A nanobody against a bacterial N-acetyltransferase

Our starting design is a 113-residue nanobody that sits against the strands and loops of an N-acetyltransferase from Pseudomonadota. Every structure and every change in binding here is computed, not measured.

The target: MQANRITLSAYDRDDVVATISIGLDSRSGLFVDALFSEELKSMRGPNRRVCEFTRLAIDEALRSKPVIAALFHTAYIHAHRIRGCTDLVVEVNPRHVKFYERMLGFHPFGSVREDPRVQAPATLLHLDLRHAEAQIAKYGGNLEHAARIRSLYPFFFSPREESGIELRLRAFD

The starting binder: QVQLQESGGGLVQAGGSLRLSCAASGNTDLSYNAGWYRQAPGKEREFVAAIISSGITVYADSVKGRFTISRDNAKNTVYLQMNSLKPEDTAVYYCASGGPQYWGQGTQVTVSS

Predicted starting complex, target first:
Amino acid sequence: MQANRITLSAYDRDDVVATISIGLDSRSGLFVDALFSEELKSMRGPNRRVCEFTRLAIDEALRSKPVIAALFHTAYIHAHRIRGCTDLVVEVNPRHVKFYERMLGFHPFGSVREDPRVQAPATLLHLDLRHAEAQIAKYGGNLEHAARIRSLYPFFFSPREESGIELRLRAFD
Amino acid sequence: QVQLQESGGGLVQAGGSLRLSCAASGNTDLSYNAGWYRQAPGKEREFVAAIISSGITVYADSVKGRFTISRDNAKNTVYLQMNSLKPEDTAVYYCASGGPQYWGQGTQVTVSS
């Protein structure tokens, strides 16, 4: 049985400097079900495979558009290209919504809710992974557009690089 | 340049109805995710409704049962049917899409008591 949660780490020598976790939907559900179960219930259906990204952490000294893009794109390859997920959700503080919308194409899906676990507001965001696929195909590795487009997708791997990464990841999966 | 154009707002008495439209042009595509937001004077912008590529919809609790979002992909247009309007629905309504988003001028909805 394949694991339902996959954590990707980036290293500088022996130090972990960035992480992202991928949660795949299962009978046990997703972390985001704690606050957004009704939204997730409506999203689940025939031919839909929902996943979540959580625990994004990047060493502040290394936080840059290329580093964020590489981490997200690698997680995307696992979730979409290898595991066949169709819908990606994240739970974020509302102050981060504009970043996800503009930089990656996420869209709020439901009302803002209070998260009693951390005493802070939370919003569910949704990304159609076919949108990400189209953006990567159009802009990935094409830095000519970076200033004009104002999204992360130009900093994503090129389609050729993506195919190579996917092949390597499938060899170990 | 504006790639999303909201229309259909106006003045209506409580209990009335309005239908808002959002037309997209250029590189903006409403076939993936689309949604409606609103902002009343002195308040933060709030979520109203969304429709995703599969046709699945979600609504804010305050509008469930009264508002219906729909989409016409051939016209690259999203609609918001607003029924049983209340004074609390008074706001500027904004359309949004996934990907790079630009907020237009919005369309004013005013519900008189």

We number straight along each chain, without an antibody scheme. The binder's framework residues Y37 and F47 cover the target loop from H107 to G110. In CDR1, Y32 lies against the target's D128, R130 and H131, while N33 meets its H107 and H126. CDR2 stretches across the target's F109, S42, M43 and R48, and CDR3 touches its E101. All swaps are in the binder, and each mutant is built from the best design so far, the incumbent.

1. The N33K variant, which also carries S54→E and V58→Y, is a drop, predicted to bind far worse. In the starting design, N33 hydrogen-bonds to the target's H126, S54 rests on its R48, and V58 on its F109. All three side chains grow, so crowding is plausible, but there is no reliable pose to check.

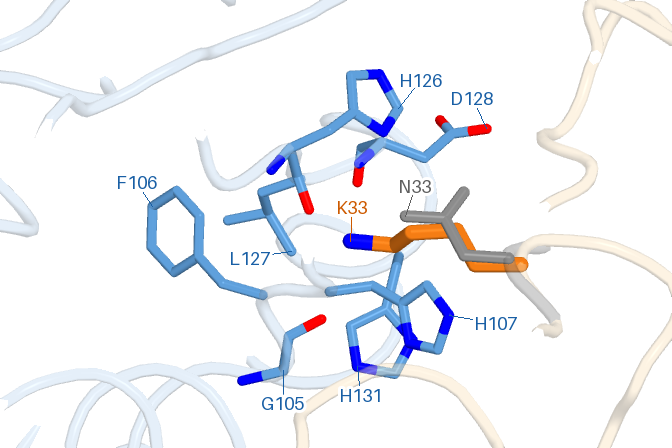
N33→K overlaid on the earlier pose near target H107, H126 and D128, with the old side chain gray, the new one orange and target residues blue. Each close-up shows one of several predicted models, with close polar atoms joined by dashes; the text follows the consensus of the predictions, so the two can differ.

2. The binder with A34→G and Y102→L is predicted to be a much weaker hit than the incumbent, and it finds no clear placement. A34 only grazes the target's H107, and the binder's Y102 has no lasting contact, so the contacts don't explain this. The swaps may disturb the nanobody's own shape.

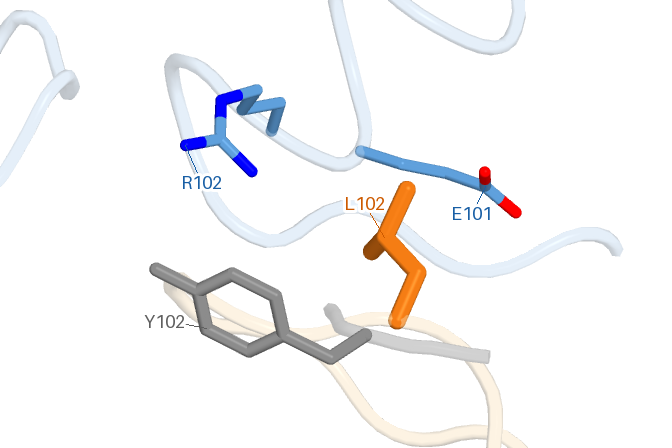
Y102→L overlaid on the earlier pose, near target E101 and R102.

3. Y32→K with Q101→D likely makes a far looser binder. Lysine replaces a ring lying against the target's D128, R130 and H131, and aspartate puts a negative charge where the binder's Q101 touches the target's E101. Repulsion is a reasonable guess, though the mutant's pose is too uncertain to confirm it.

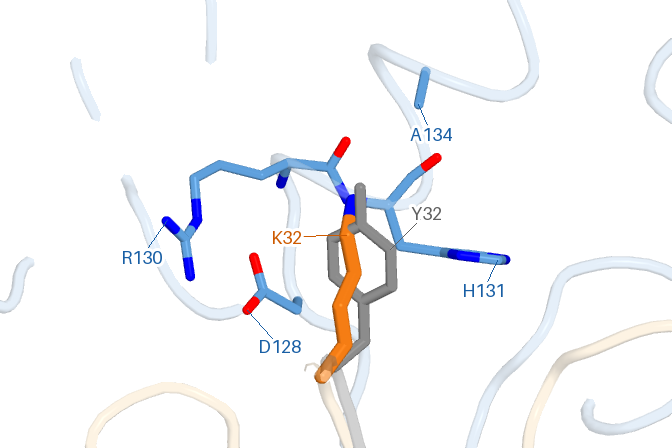
Y32→K overlaid on the earlier pose, near target D128, R130 and H131.

4. The variant with N33→T and G98→F is a keeper, predicted to bind better, and becomes the incumbent. In CDR3, a glycine that hardly reaches the target gives way to a ring that packs against the target's E101 and H107. T33 stays on that same H107 but gives up the hydrogen bonds to H126, and the binder's G35 loses its backbone bond to H107. The added packing may outweigh these losses, although neither swap is tested alone.

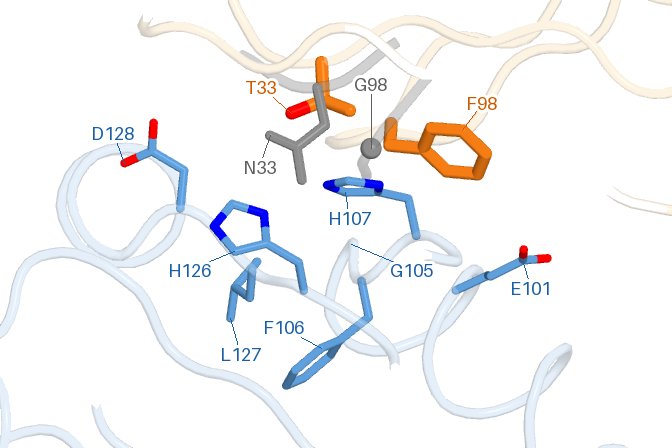
G98→F and N33→T, with target E101, H107 and H126.

5. The binder with Y32→F and G99→P comes out as a much weaker predicted hit, without a dependable pose. In the incumbent, Y32 leans on the target's H131, and G99 brushes its G105 and H131. Phenylalanine removes just a hydroxyl, whereas proline restricts the backbone and might bend CDR3 out of place.

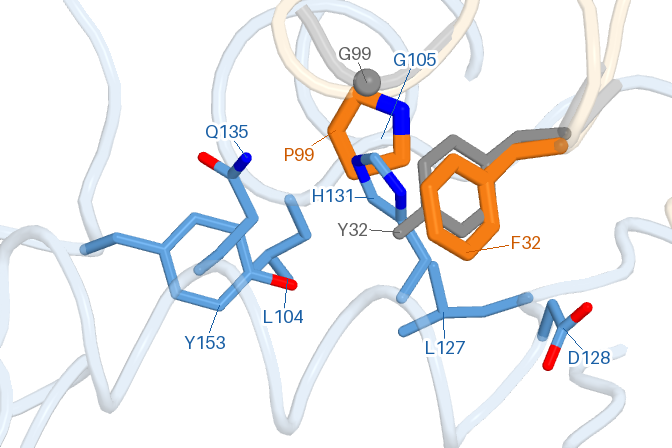
G99→P and Y32→F, with target G105, D128 and H131.

6. Y32→S with V58→R likely loosens binding greatly. Serine gives up the ring that touches the target's H131, and arginine puts a long, charged chain where valine meets the target's F109. That seems a poor partner for a nonpolar patch, but we get no trustworthy structure.

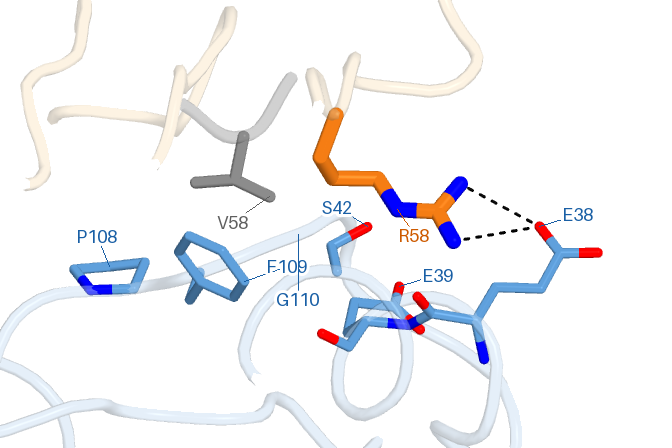
V58→R, with target E39, F109 and G110.

7. The variant with I56→V and F98→I is a drop, with far worse predicted binding and no settled pose. One swap shortens the side chain on the target's M43, and the other replaces the flat ring on its E101 and H107 with a branched chain. Both stay hydrophobic, which suggests that shape matters in at least one place.

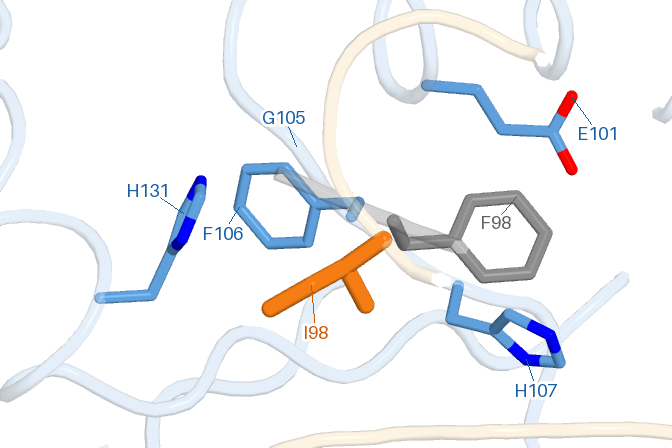
F98→I, with target E101, G105 and H107.

8. The binder with A50→Y, S53→R and V58→I is expected to be a much weaker hit. A50 sits at the edge of the target's H107 and P108, S53 hydrogen-bonds to its D128 and R130, and V58 touches its F109. Added bulk, or an arginine facing the target's R130, could be responsible, but the mutant cannot be placed with confidence.

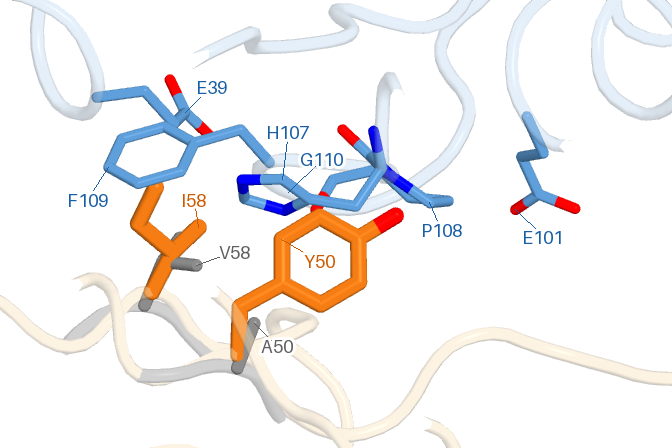
V58→I and A50→Y overlaid on the earlier pose, near target H107, P108 and F109.

9. S53→T with S54→D likely makes a far tighter binder, and we carry both forward. S54 only skims the target's R48, whereas D54 forms a salt bridge with it. T53 keeps a hydrogen bond to the target's R130, lets go of D128, and bonds to R48 through both side chain and backbone. The binder's I56 now packs against R48 too. Surrounding this arginine with polar and nonpolar partners probably explains the gain, which belongs to the pair.

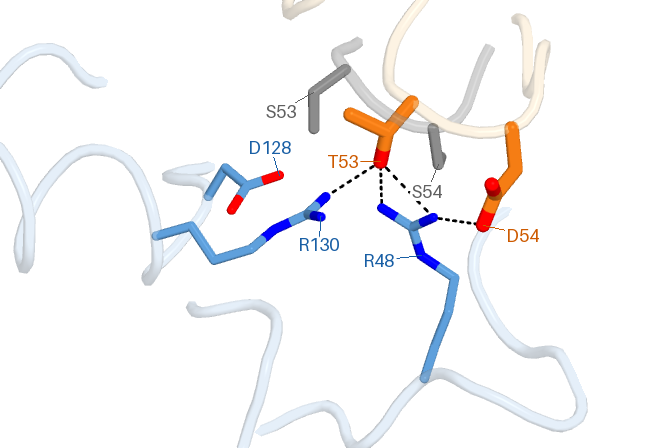
S53→T and S54→D, with target R48, D128 and R130.

10. The variant with Y32→H, T33→H and I52→A is a drop, predicted to bind far worse and in a different pose. H32 holds no steady contact. Position 33 leaves the target's H107 for M43, R48 and F109, while position 52 leaves the target's F109 and H126 for S42. Trimming the isoleucine may remove an anchor, and the new contacts do not appear to compensate.

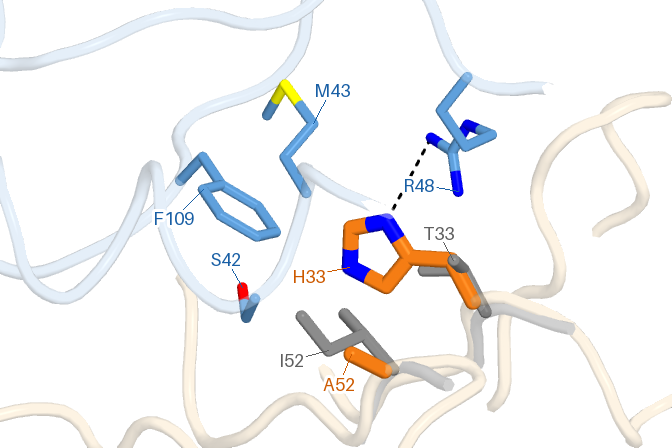
T33→H and I52→A, with the old binder overlaid on the mutant's pose, near target S42, M43, R48 and F109.

11. The binder with T53→V and I56→P is a weaker predicted hit. Valine has threonine's shape without its hydroxyl, so the backbone bond to the target's R48 survives while the side-chain bonds to R48 and R130 go. Proline still touches R48 but loses the target's S42 and M43, and the binder's D54 loses its salt bridge. A new backbone bond from the binder's T57 to the target's S42 seems too little in return.

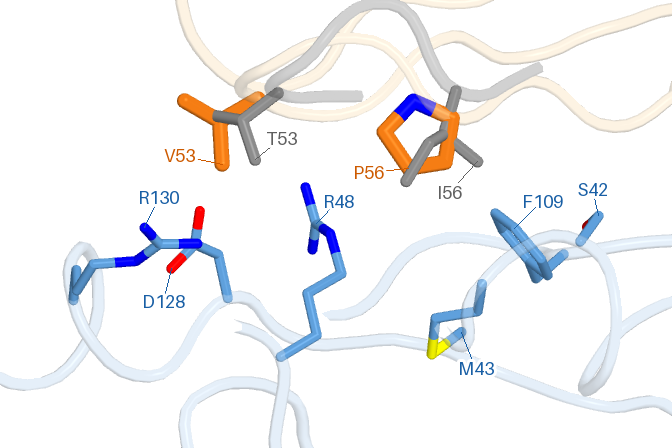
I56→P and T53→V, with target S42, M43, R48 and R130.

12. T33→S with D54→G likely leaves the binder neither tighter nor looser, so the incumbent stays. Glycine gives up the salt bridge to the target's R48. Meanwhile, S33 adds a hydrogen bond to the target's H107, and the binder's T53 gains one to D128. These changes may cancel, or the salt bridge may matter less than it appears to.

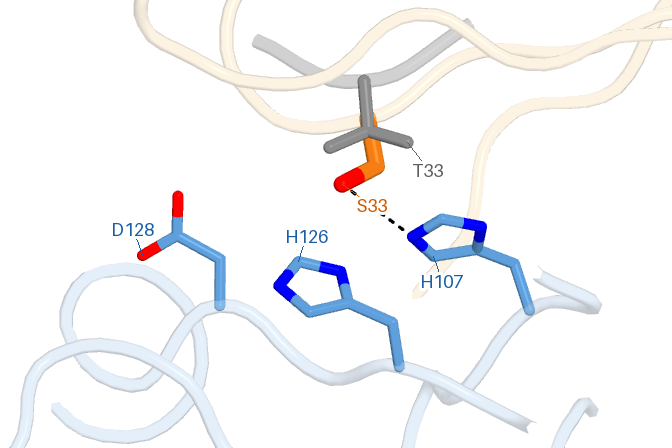
T33→S, with target H107, H126 and D128.

13. The variant with T53→A and D54→I is a drop, expected to bind far worse, with no convincing pose. The swaps remove both the hydroxyl that bonds to the target's R48 and R130 and the carboxylate that pairs with R48. Since the previous mutant manages without the aspartate, the lost hydroxyl or the added hydrophobic bulk may be the trouble.

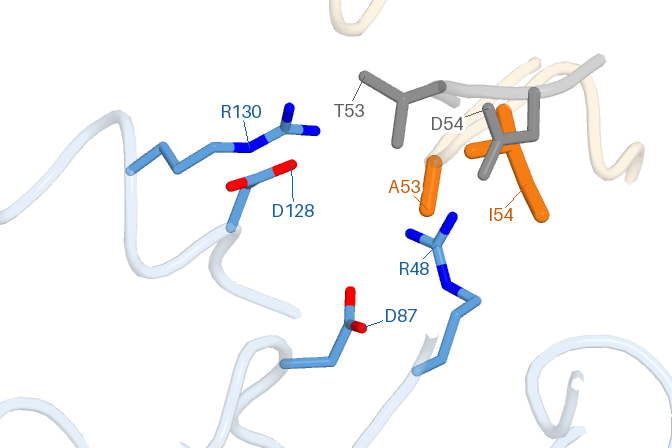
T53→A and D54→I overlaid on the earlier pose, near target R48, D128 and R130.

14. The binder with Y32→N, T33→N and V58→A is a stronger predicted hit and takes over as the incumbent. Position 32 is only marginally in contact before and after, and the restored N33 stays on the target's H107. A58 still touches the target's F109, and now the binder's F47 and A50 pack there too, while its T57 makes a backbone bond to the target's S42. Perhaps the smaller side chain lets this face settle closer, though the swaps share the credit.

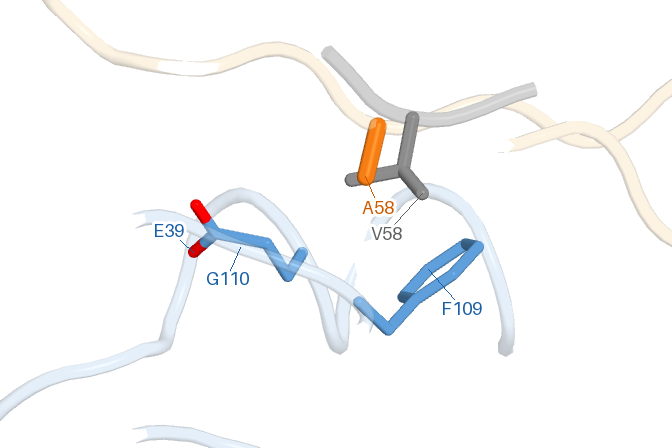
V58→A, with target E39, F109 and G110.

15. T57→Y with A58→V likely makes a far looser binder, whose placement is uncertain. Tyrosine adds a large ring at the residue whose backbone bonds to the target's S42, and valine restores bulk against its F109. Earlier incumbents accommodate that valine, so suspicion leans toward the tyrosine or the combination.

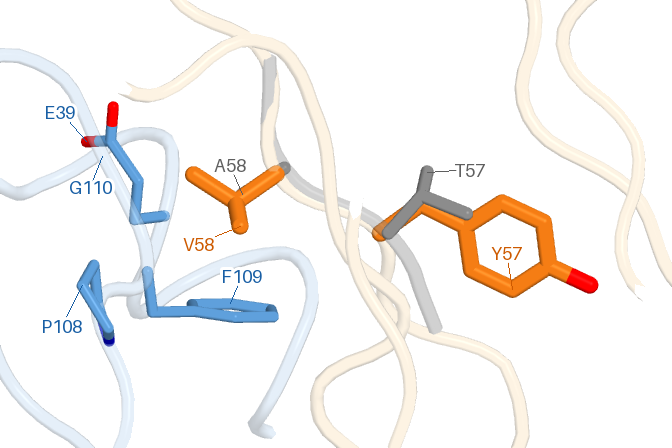
A58→V and T57→Y overlaid on the earlier pose, near target E39, P108 and F109.

16. The variant with N33→R and A58→L is a drop, predicted to bind far worse, and it lands elsewhere on the target. R33 leaves the target's H107 to pack on F157 and form a salt bridge with E161, while L58 leaves the target's F109 for L71. The larger side chains may simply not fit the original site.

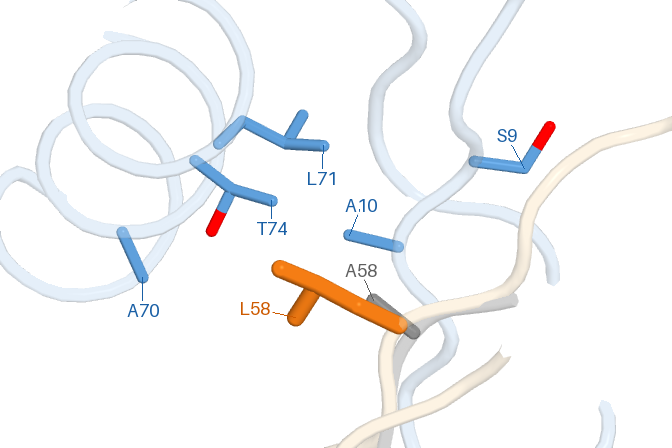
A58→L, with the old binder overlaid on the mutant's pose, near target A70, L71 and T74.

17. The binder with I52→Y and F98→Y is a much weaker predicted hit and lacks a reliable pose. A bulky ring replaces the isoleucine on the target's F109 and H126, and a hydroxyl is added to the ring on its E101 and H107. Either could overfill a close fit.

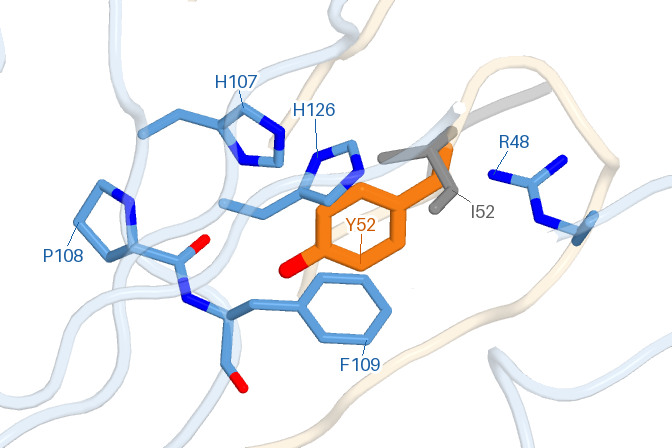
I52→Y overlaid on the earlier pose, near target R48, F109 and H126.

The best design overall is mutant 14, with a confidently modelled interface and far better predicted binding than the start. It carries Y32→N, S53→T, S54→D, V58→A and G98→F, with position 33 back at asparagine.

Its sequence: QVQLQESGGGLVQAGGSLRLSCAASGNTDLSNNAGWYRQAPGKEREFVAAIITDGITAYADSVKGRFTISRDNAKNTVYLQMNSLKPEDTAVYYCASFGPQYWGQGTQVTVSS

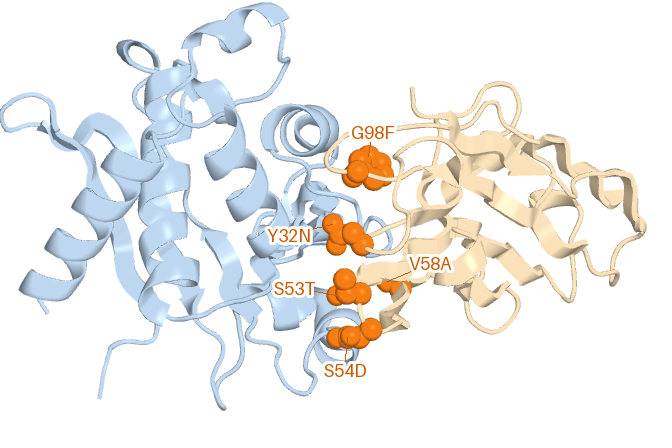
The final complex, with the target pale blue, the binder pale orange and side chains that differ from the start as orange spheres.

So what does this target want? The predictions favor a close, largely nonpolar fit over its loop from H107 to G110. The binder's Y37 and F47 cover the target's P108, and its F47, A50, I52 and A58 gather around the target's F109. That suggests isoleucine at binder position 52 and small residues at 50 and 58. Against the target's H107, they favor phenylalanine at 98 and a compact polar residue at 33, whether asparagine, threonine or serine.

Around the target's R48, the predictions favor a small hydroxyl-bearing residue at 53, aspartate at 54, although glycine serves in one combination, and isoleucine at 56, which also reaches the target's S42 and M43. Backbone bonds from the binder's T57, D61 and G99 to the target's S42, S111 and H131 complete the rim, along with a salt bridge from D61 to the target's R113.

The predictions argue against large side chains at 33, 50, 57 and 58, proline at 56 or 99, and stripping the polar groups from 53 and 54 together. Every mutant combines swaps, so these preferences remain inferences about the individual positions.